Designing a minibinder against a bacterial RecO domain

The site on this bacterial DNA replication/recombination mediator RecO N-terminal domain-containing protein posed a mixed chemical problem. Its strands and helices presented aromatic and aliphatic side chains among arginines, while its loops offered polar backbone groups. A binder had to cover the greasy surfaces without stranding the charges and hydrogen-bonding groups beside them.

The target sequence was MAHVVHTTHALVLGSADVQDADRLFWLLTEDLGLLFASAKSVREETSKLRYALQDLSQPRVSLVRGRGLWRLTGAEENGAEKLNLDASKVFGRIAALIRRVMPTDEDNPEVFAVVINARKALAQTEANIQTIERTTVARVLYQLGYLSCTREYRGIVDSLDYSEEVLEGGDALGQKLIHDINAGLAESQL

The starting design, an 89-residue minibinder, was MEEEEEDDEEVRELWERLMEAAEVIGKRITAKRNKTALKRFRKFVERVKEYPDFDPDDIKIRLAELKFIFAFTDDYEDLEEYWEDLDEQ

Predicted starting complex, target first:
Amino acid sequence: MAHVVHTTHALVLGSADVQDADRLFWLLTEDLGLLFASAKSVREETSKLRYALQDLSQPRVSLVRGRGLWRLTGAEENGAEKLNLDASKVFGRIAALIRRVMPTDEDNPEVFAVVINARKALAQTEANIQTIERTTVARVLYQLGYLSCTREYRGIVDSLDYSEEVLEGGDALGQKLIHDINAGLAESQL
Amino acid sequence: MEEEEEDDEEVRELWERLMEAAEVIGKRITAKRNKTALKRFRKFVERVKEYPDFDPDDIKIRLAELKFIFAFTDDYEDLEEYWEDLDEQ
């Protein structure tokens, strides 16, 4: 019986060698949540695969699950937005947030969408990158249950867009939002 | 024949390493009361119990997964420090 191949958009959060030529990738996927997937050793096709699986790339990946393990059978580059240096640093911190707070093997396409739309916003402007980051952190924490949806936060957490109106709303919350973010980050430790 | 015996011995050694590492890491995660690491570790344990591996390559992959669970519990820069710096500005 053939294994089911799952194809999904993903964000590469990291990787490590696993004996000899195998490599384990830590992937945030749109359809399957946060998971680890192994890839077999280098072949001619792996030069294409290796390029598509660089840290913080957004490939479309093909995965097969067997015996409780994910195996990466393909990856294609999917035209992720290019970021300047400052925006890239912010996106790296967003990835670090995901690595810090998100459980594995739980579907959360909402978090994936938040992160991907944050990257799009970071690519479109050199201004407001700290506000984009703050809004993204709030949205991720809300989706994971570490930030409550009060009336004052609804304009931020009920949306996936990064319009000027939404970002100005987030700035208006000021220090209260920062305090609630820090409380949510501490709660993820508990 | 000799190859099969060496493979069985390798599997046994790797499995013992996996169980020992999981015990140590599970105790550390519980002591630190880290909710995210505990969720990841519980899922890891569920997968290992449901599909006990006897393939040495698969066991090595699981050891690498366990290493990631632990590393991101203790070794990454704390985002709270970053956000506290913003509060001071």
């Amino acid at each position: 019986m053939a294994h089911v191949v799952h194809t999904t958009h993903a964000l590469v959060l990291g990787s490590a060698d696993v004996q000899d030529a195998d490599r384990l990738f830590w992937l945030l996927t749109e359809d399957l949540g946060l998971l680890f997937a192994s890839a077999k050793s280098v072949r001619e096709e792996t030069s294409k695969l290796r390029y598509a699986l660089q840290d913080l790339s957004q490939p479309r990946v093909s995965l097969v699950r067997g015996r409780g393990l994910w195996r990466l059978t393909g990856a294609e580059e999917n035209g992720a937005e290019k970021l300047n240096l400052d925006a890239s640093k912010v996106f790296g911190r967003i990835a670090a947030l995901i690595r810090r707070v998100m459980p594995t093997d739980e579907d959360n396409p909402e978090v994936f969408a938040v992160v991907i739309n944050a990257r799009k916003a970071l690519a479109q402007t050199e201004a407001n990158i700290q506000t984009i980051e703050r809004t993204t952190v709030a949205r991720v924490l809300y989706q994971l249950g570490y930030l409550s949806c009060t009336r004052e936060y609804r304009g931020i957490v009920d949306s996936l867009d990064y319009s000027e109106e939404v970002l100005e709303g987030g700035d208006a919350l000021g220090q209260k939002l920062i305090h609630d973010i820090n409380a949510g980050l501490a709660e993820s430790q508990l | 024949m000799e190859e099969e015996e060496e493979d069985d011995e390798e599997v046994r050694e790797l499995w013992e390493r996996l169980m020992e590492a999981a015990e140590v890491i599970g105790k550390r995660i519980t002591a630190k009361r880290n909710k995210t690491a505990l969720k990841r570790f519980r899922k890891f344990v569920e997968r290992v119990k449901e599909y006990p591996d006897f393939d040495p390559d698969d066991i090595k992959i699981r050891l690498a997964e366990l290493k990631f669970i632990f590393a991101f519990t203790d070794d990454y820069e704390d985002l709270e420090e970053y956000w506290e710096d913003l509060d001071e500005q």

All structures and outcomes described here were computed, and none was measured. At the start, the binder's second helix lay along the target loop around Pro103, and its third helix ran from the strands near target Phe36 to the helices near target Leu185. Each candidate was made from the best design so far, the incumbent, and compared with it.

The first candidate combined R40Y in the second helix with E65W in the third, and came out far behind in the prediction. Binder Arg40 had rested against target Trp26, Pro103 and Thr104 and hydrogen-bonded to the backbone of Arg99 and Met102, while binder Glu65 had touched target Phe36. The variant could not be placed reliably. The rings may have crowded the interface, but neither could be blamed separately.

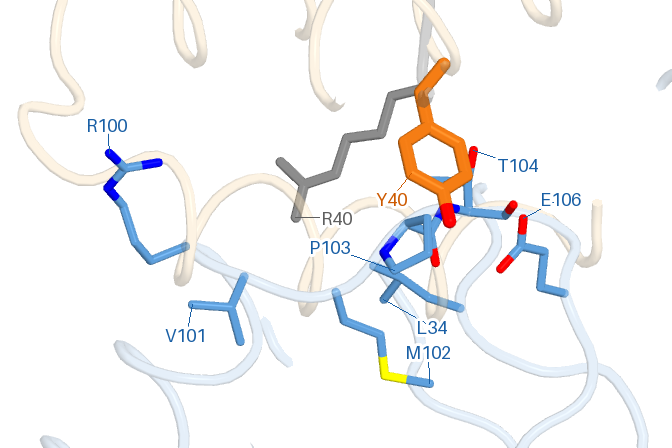
R40Y is laid onto the earlier design's pose, with the old side chain gray, the new one orange and target residues including Met102, Pro103 and Thr104 blue. Here and below, any dashes link polar atoms that lie close in one sampled model; the text counts only contacts that most of the models share.

K60N with I61K, both in the third helix, also fell far behind. Binder Lys60 had hydrogen-bonded to target Gln19, and binder Ile61 had leaned on target Ser38. No dependable complex emerged to show whether shortening the donor or introducing a charge mattered more.

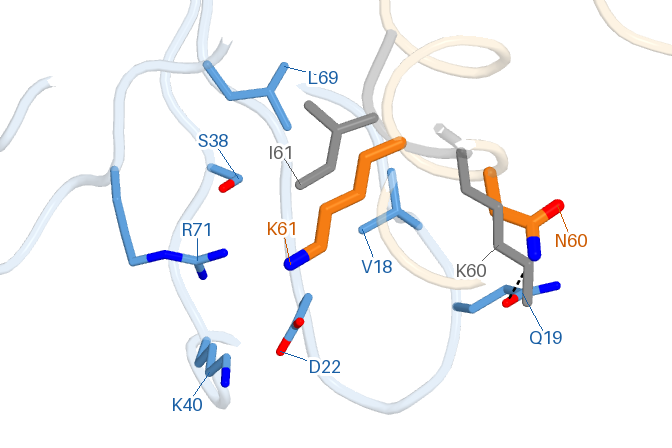
I61K and K60N are shown near target Val18, Gln19, Asp22 and Ser38.

Pairing R40F with P52E put the design far behind as well, with its placement uncertain. Phenylalanine could not supply the hydrogen bonds from the binder's Arg40 side chain to the target backbone. Binder Pro52 had made no lasting contact, although it may have shaped the loop between the helices.

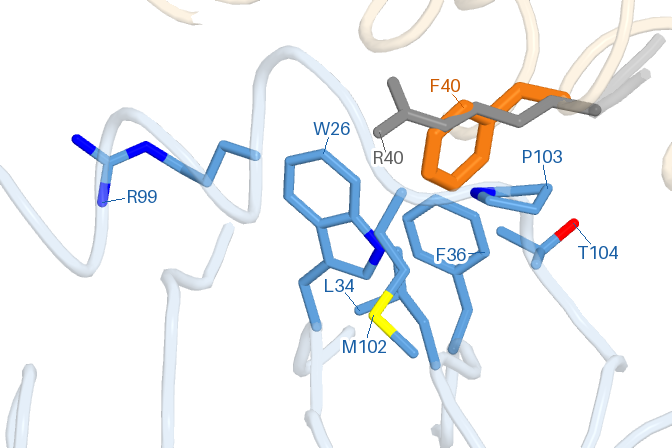
R40F is laid onto the earlier design's pose near target Trp26, Arg99, Met102 and Pro103.

D87F, at the end of the third helix, came out about level. The aspartate had only grazed target Gln175, Ile178, His179 and Asn182, and the phenylalanine found no stable partner. The starting design remained the incumbent.

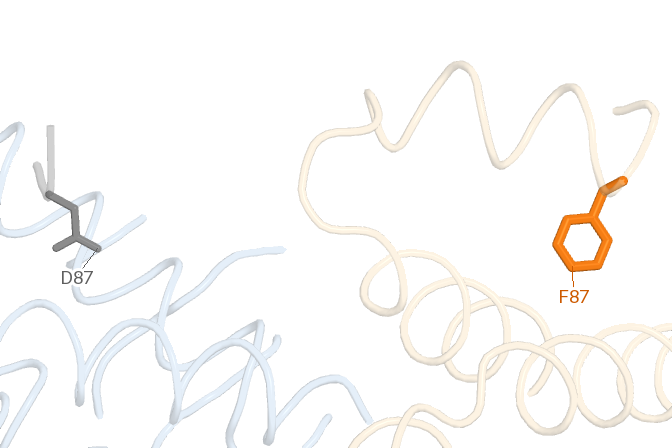
D87F is shown with the old binder laid onto the new pose and no target residue close enough to draw.

The loop substitution R33A left the prediction essentially unchanged and was not kept. Arginine and alanine both merely brushed target Gln189 and Leu190, suggesting that the long, charged side chain contributed little.

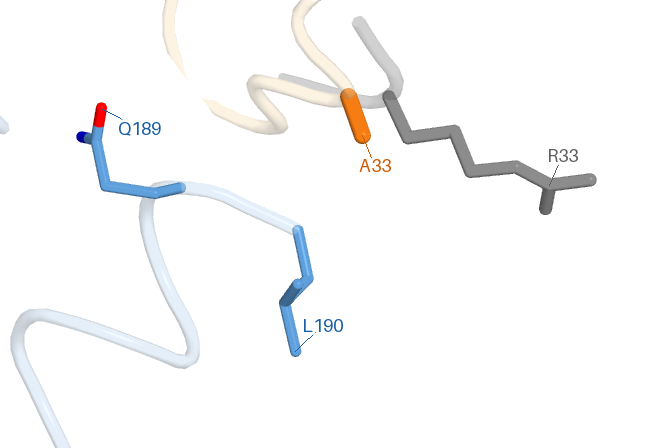
R33A is shown beside target Gln189 and Leu190.

Y51K, in the loop between the second and third helices, came out behind. The tyrosine had lain against target Arg67 and Gly68, which the lysine scarcely reached. A flat ring probably suited this arginine-bearing turn better than another positive charge.

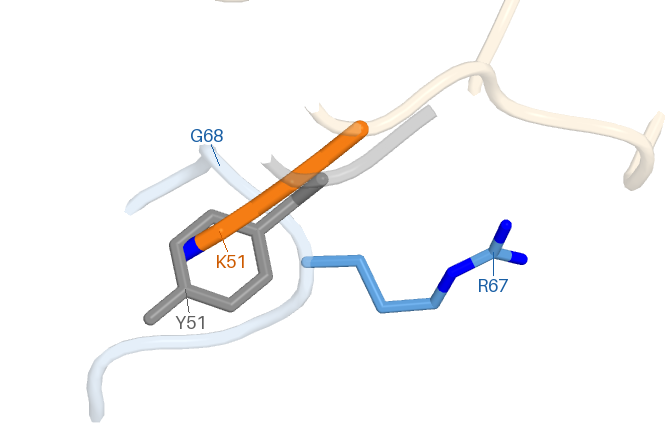
Y51K is shown beside target Arg67 and Gly68.

K43R in the second helix came out ahead in the prediction and became the incumbent. The lysine had skimmed target Thr104, Asp105 and Glu106, whereas the arginine settled against Glu106 and formed a salt bridge. Its longer reach and broad guanidinium group plausibly made this pairing easier. Binder Lys39 also gained a salt bridge to the same glutamate.

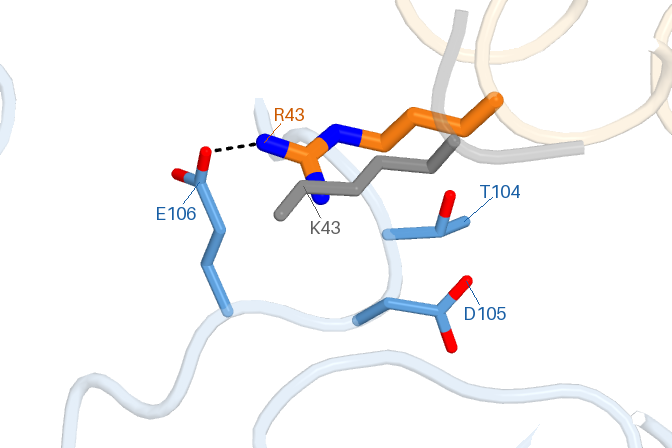
K43R is shown with target Thr104, Asp105 and Glu106.

On that background, R40K together with D58E in the third helix finished behind. Binder Lys40 preserved most of the arginine's contacts but lacked the hydrogen bond to the backbone of target Ile98 seen in the incumbent. Binder Glu58 kept the salt bridge to target Arg71 but lost the aspartate's contact with target Leu69. Either loss could have contributed.

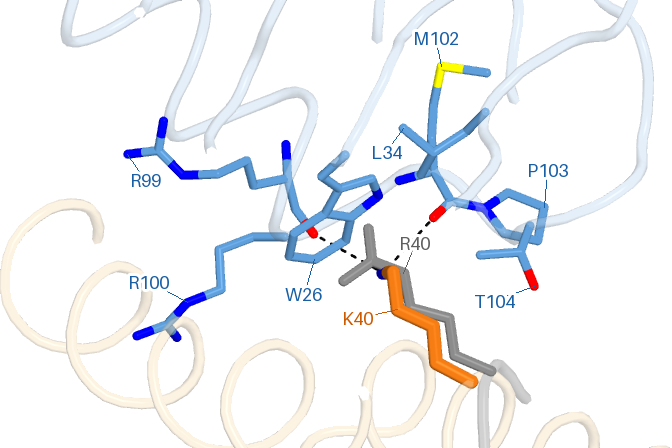
R40K is shown among target Trp26, Arg99, Met102 and Thr104.

With Q89Y at the binder's C terminus, the prediction stayed about even and the incumbent stood. The glutamine had hardly met target Gln175, and the tyrosine held no persistent contact. As at position 87, an added ring found nothing to settle on.

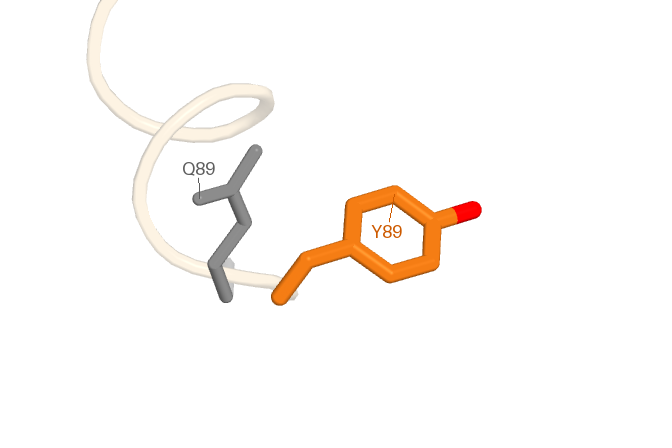
Q89Y is shown with the old binder laid onto the new pose and no target residue within drawing distance.

D58E alone came out behind. Again the bridge to target Arg71 survived while contact with target Leu69 disappeared, and binder Lys39 also lost its bridge to target Glu106. The longer acid was thus unfavorable by itself in this background, leaving the separate effect of R40K uncertain.

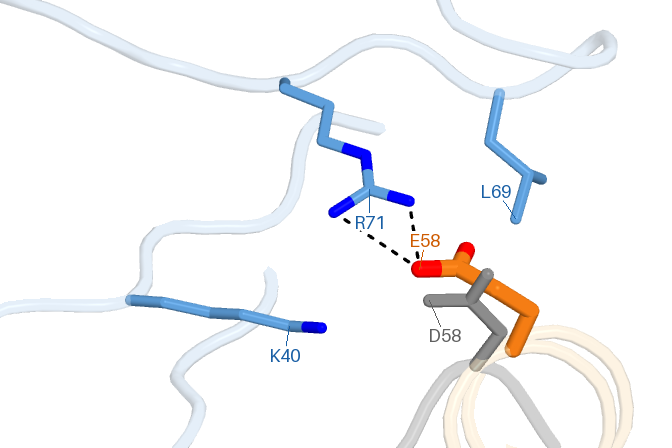
D58E is shown with target Lys40, Leu69 and Arg71.

E65V landed far behind in the prediction. The valine retained contact with target Phe36 and added Leu24, so its own contacts did not explain the drop. Beta-branched residues are less comfortable in helices, and a disturbed third helix might account for distant losses, such as the contact between binder Trp83 and target Glu133.

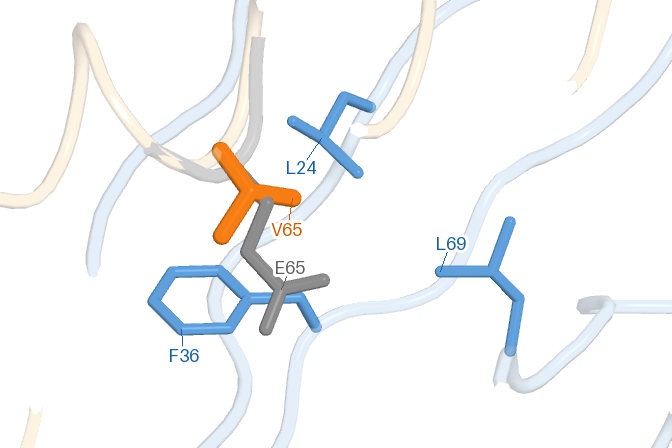
E65V is shown with target Leu24, Phe36 and Leu69.

The candidate carrying R40N and E65A came out ahead, and both substitutions joined K43R in the incumbent. Binder Asn40 gave up target Trp26 and the backbone of Ile98 and Arg99, kept the hydrogen bond to Met102, and bonded to both the backbone and side chain of Thr104. Binder Ala65 touched target Leu69 in place of Phe36. Nearby, binder Arg43 reached the backbone of target Thr104, and binder Phe44 met target Leu69. Smaller side chains may have let the helices seat differently, though neither substitution was tested alone.

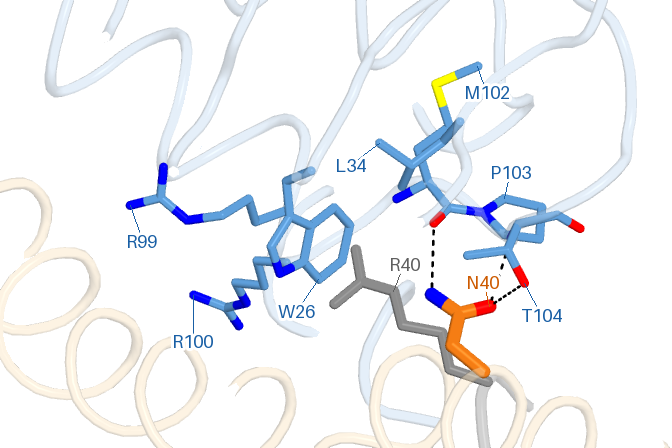
R40N is shown among target Trp26, Met102, Pro103 and Thr104.

N34S in a loop, combined with E80L in the third helix, fell far behind the new incumbent. Binder position 34 only grazed target Arg100 in either form. Binder Glu80, however, had made a salt bridge to target Arg100 and a hydrogen bond to Gln189, and leucine offered only nonpolar contact with Arg100 and Leu185. Losing those polar bonds was the likelier cause, although the pairing left this unproven.

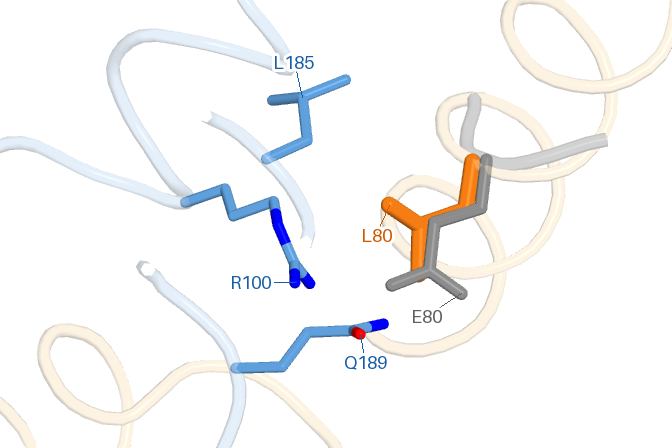
E80L is shown with target Arg100, Leu185 and Gln189.

The charge reversal R47E in the second helix finished roughly level and was not carried forward. It removed a positive charge near target Arg65 while preserving contact with target Arg67 and Gly68, and backbone hydrogen bonding moved from Gly66 and Arg67 to Gly68. Binder Arg43 lost its salt bridge to target Glu106, which may have offset any relief from repulsion.

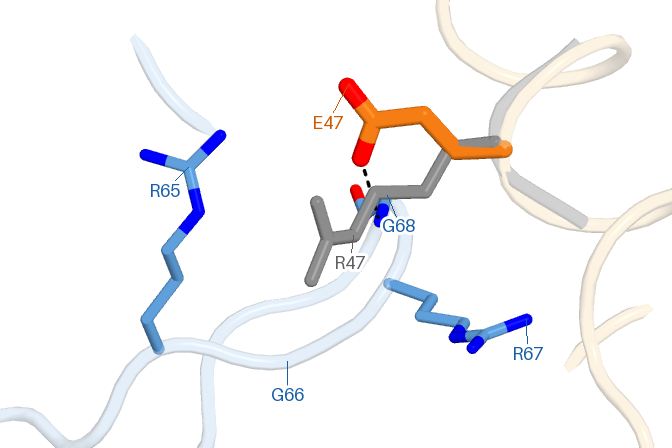
R47E is shown along target Arg65, Gly66, Arg67 and Gly68.

D75G put the design behind in the prediction. Binder Asp75 had formed a salt bridge with target Arg99, and glycine supplied nothing in its place. The more flexible backbone may also have loosened the third helix.

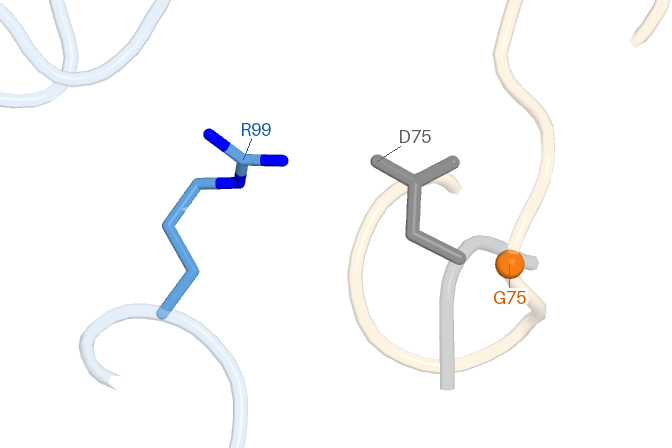
D75G is shown beside target Arg99.

A65P came out far behind. The alanine had rested on target Leu69, but the proline variant had no trustworthy docked position. Proline lacks the amide hydrogen that a helix uses, so it probably distorted the third helix, in keeping with the result for valine.

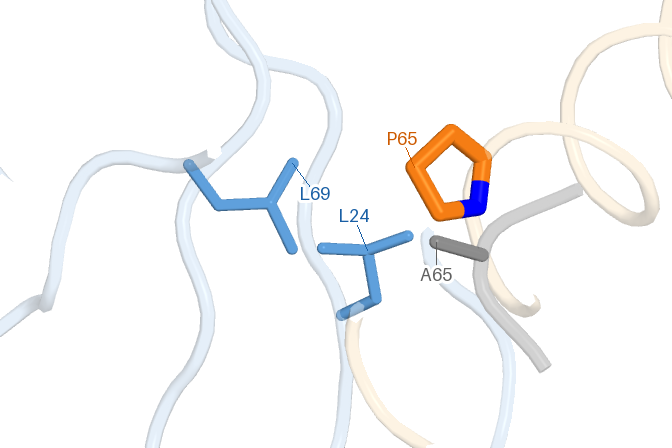
A65P is shown near target Leu24 and Leu69.

D58E, now in a binder carrying Asn40 and Ala65, came out ahead and was kept. In this incumbent, binder Asp58 no longer had a consistent partner, and glutamate restored the salt bridge to target Arg71. Binder Arg62 also gained a hydrogen bond to the backbone of target Arg67, while binder Arg47 lost its own. The extra methylene, a liability when aspartate already reached Arg71, apparently now spanned a gap.

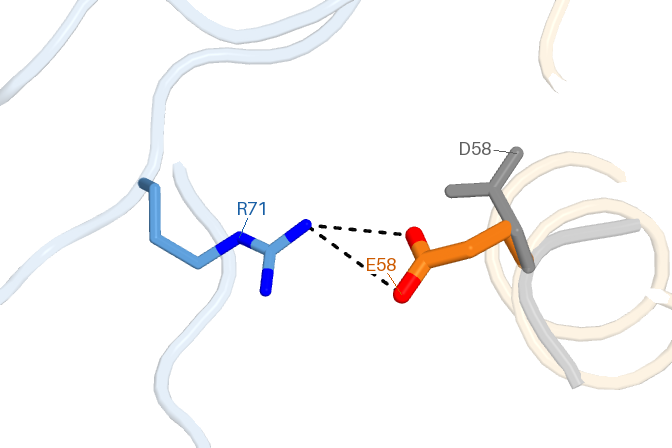
D58E is shown beside target Arg71.

That candidate was the best overall. With R40N, K43R, D58E and E65A, it came out far ahead of the starting design in the prediction.

Its sequence was MEEEEEDDEEVRELWERLMEAAEVIGKRITAKRNKTALKNFRRFVERVKEYPDFDPDEIKIRLAALKFIFAFTDDYEDLEEYWEDLDEQ

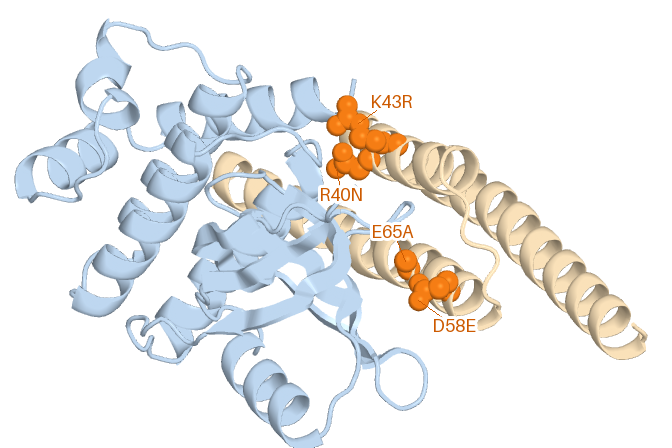
The whole final complex is shown with the target pale blue, the binder pale orange and the side chains changed by R40N, K43R, D58E and E65A as orange spheres.

Taken together, the predictions favored a binder with well-matched polar groups around a hydrophobic helical face. On that face, binder Phe68 and Phe72 covered the target strands around Trp26, binder Leu79 met target Leu97, and binder Trp83 lay against target Val137, Ile181 and Leu185, though none of these positions was varied. The favored polar arrangement put binder Arg43 against target Glu106, an acid of suitable reach at binder position 58 against target Arg71, and binder Asp75 and probably Glu80 against target Arg99 and Arg100. It also included a compact hydrogen-bonding side chain at binder position 40 together with a small, helix-friendly one at 65, and a tyrosine at 51 beside target Arg67.

The predictions disfavored valine or proline at binder position 65, lysine at 51 and removal of the acids facing target arginines. Aromatic rings at 40 or 65 and the changes at 60 and 61 fared badly too, though only in paired substitutions, and rings near the C terminus brought no gain in predicted binding. The preferred length of the acid at 58 depended on the rest of the binder, so it was worth testing again once the surrounding contacts had changed.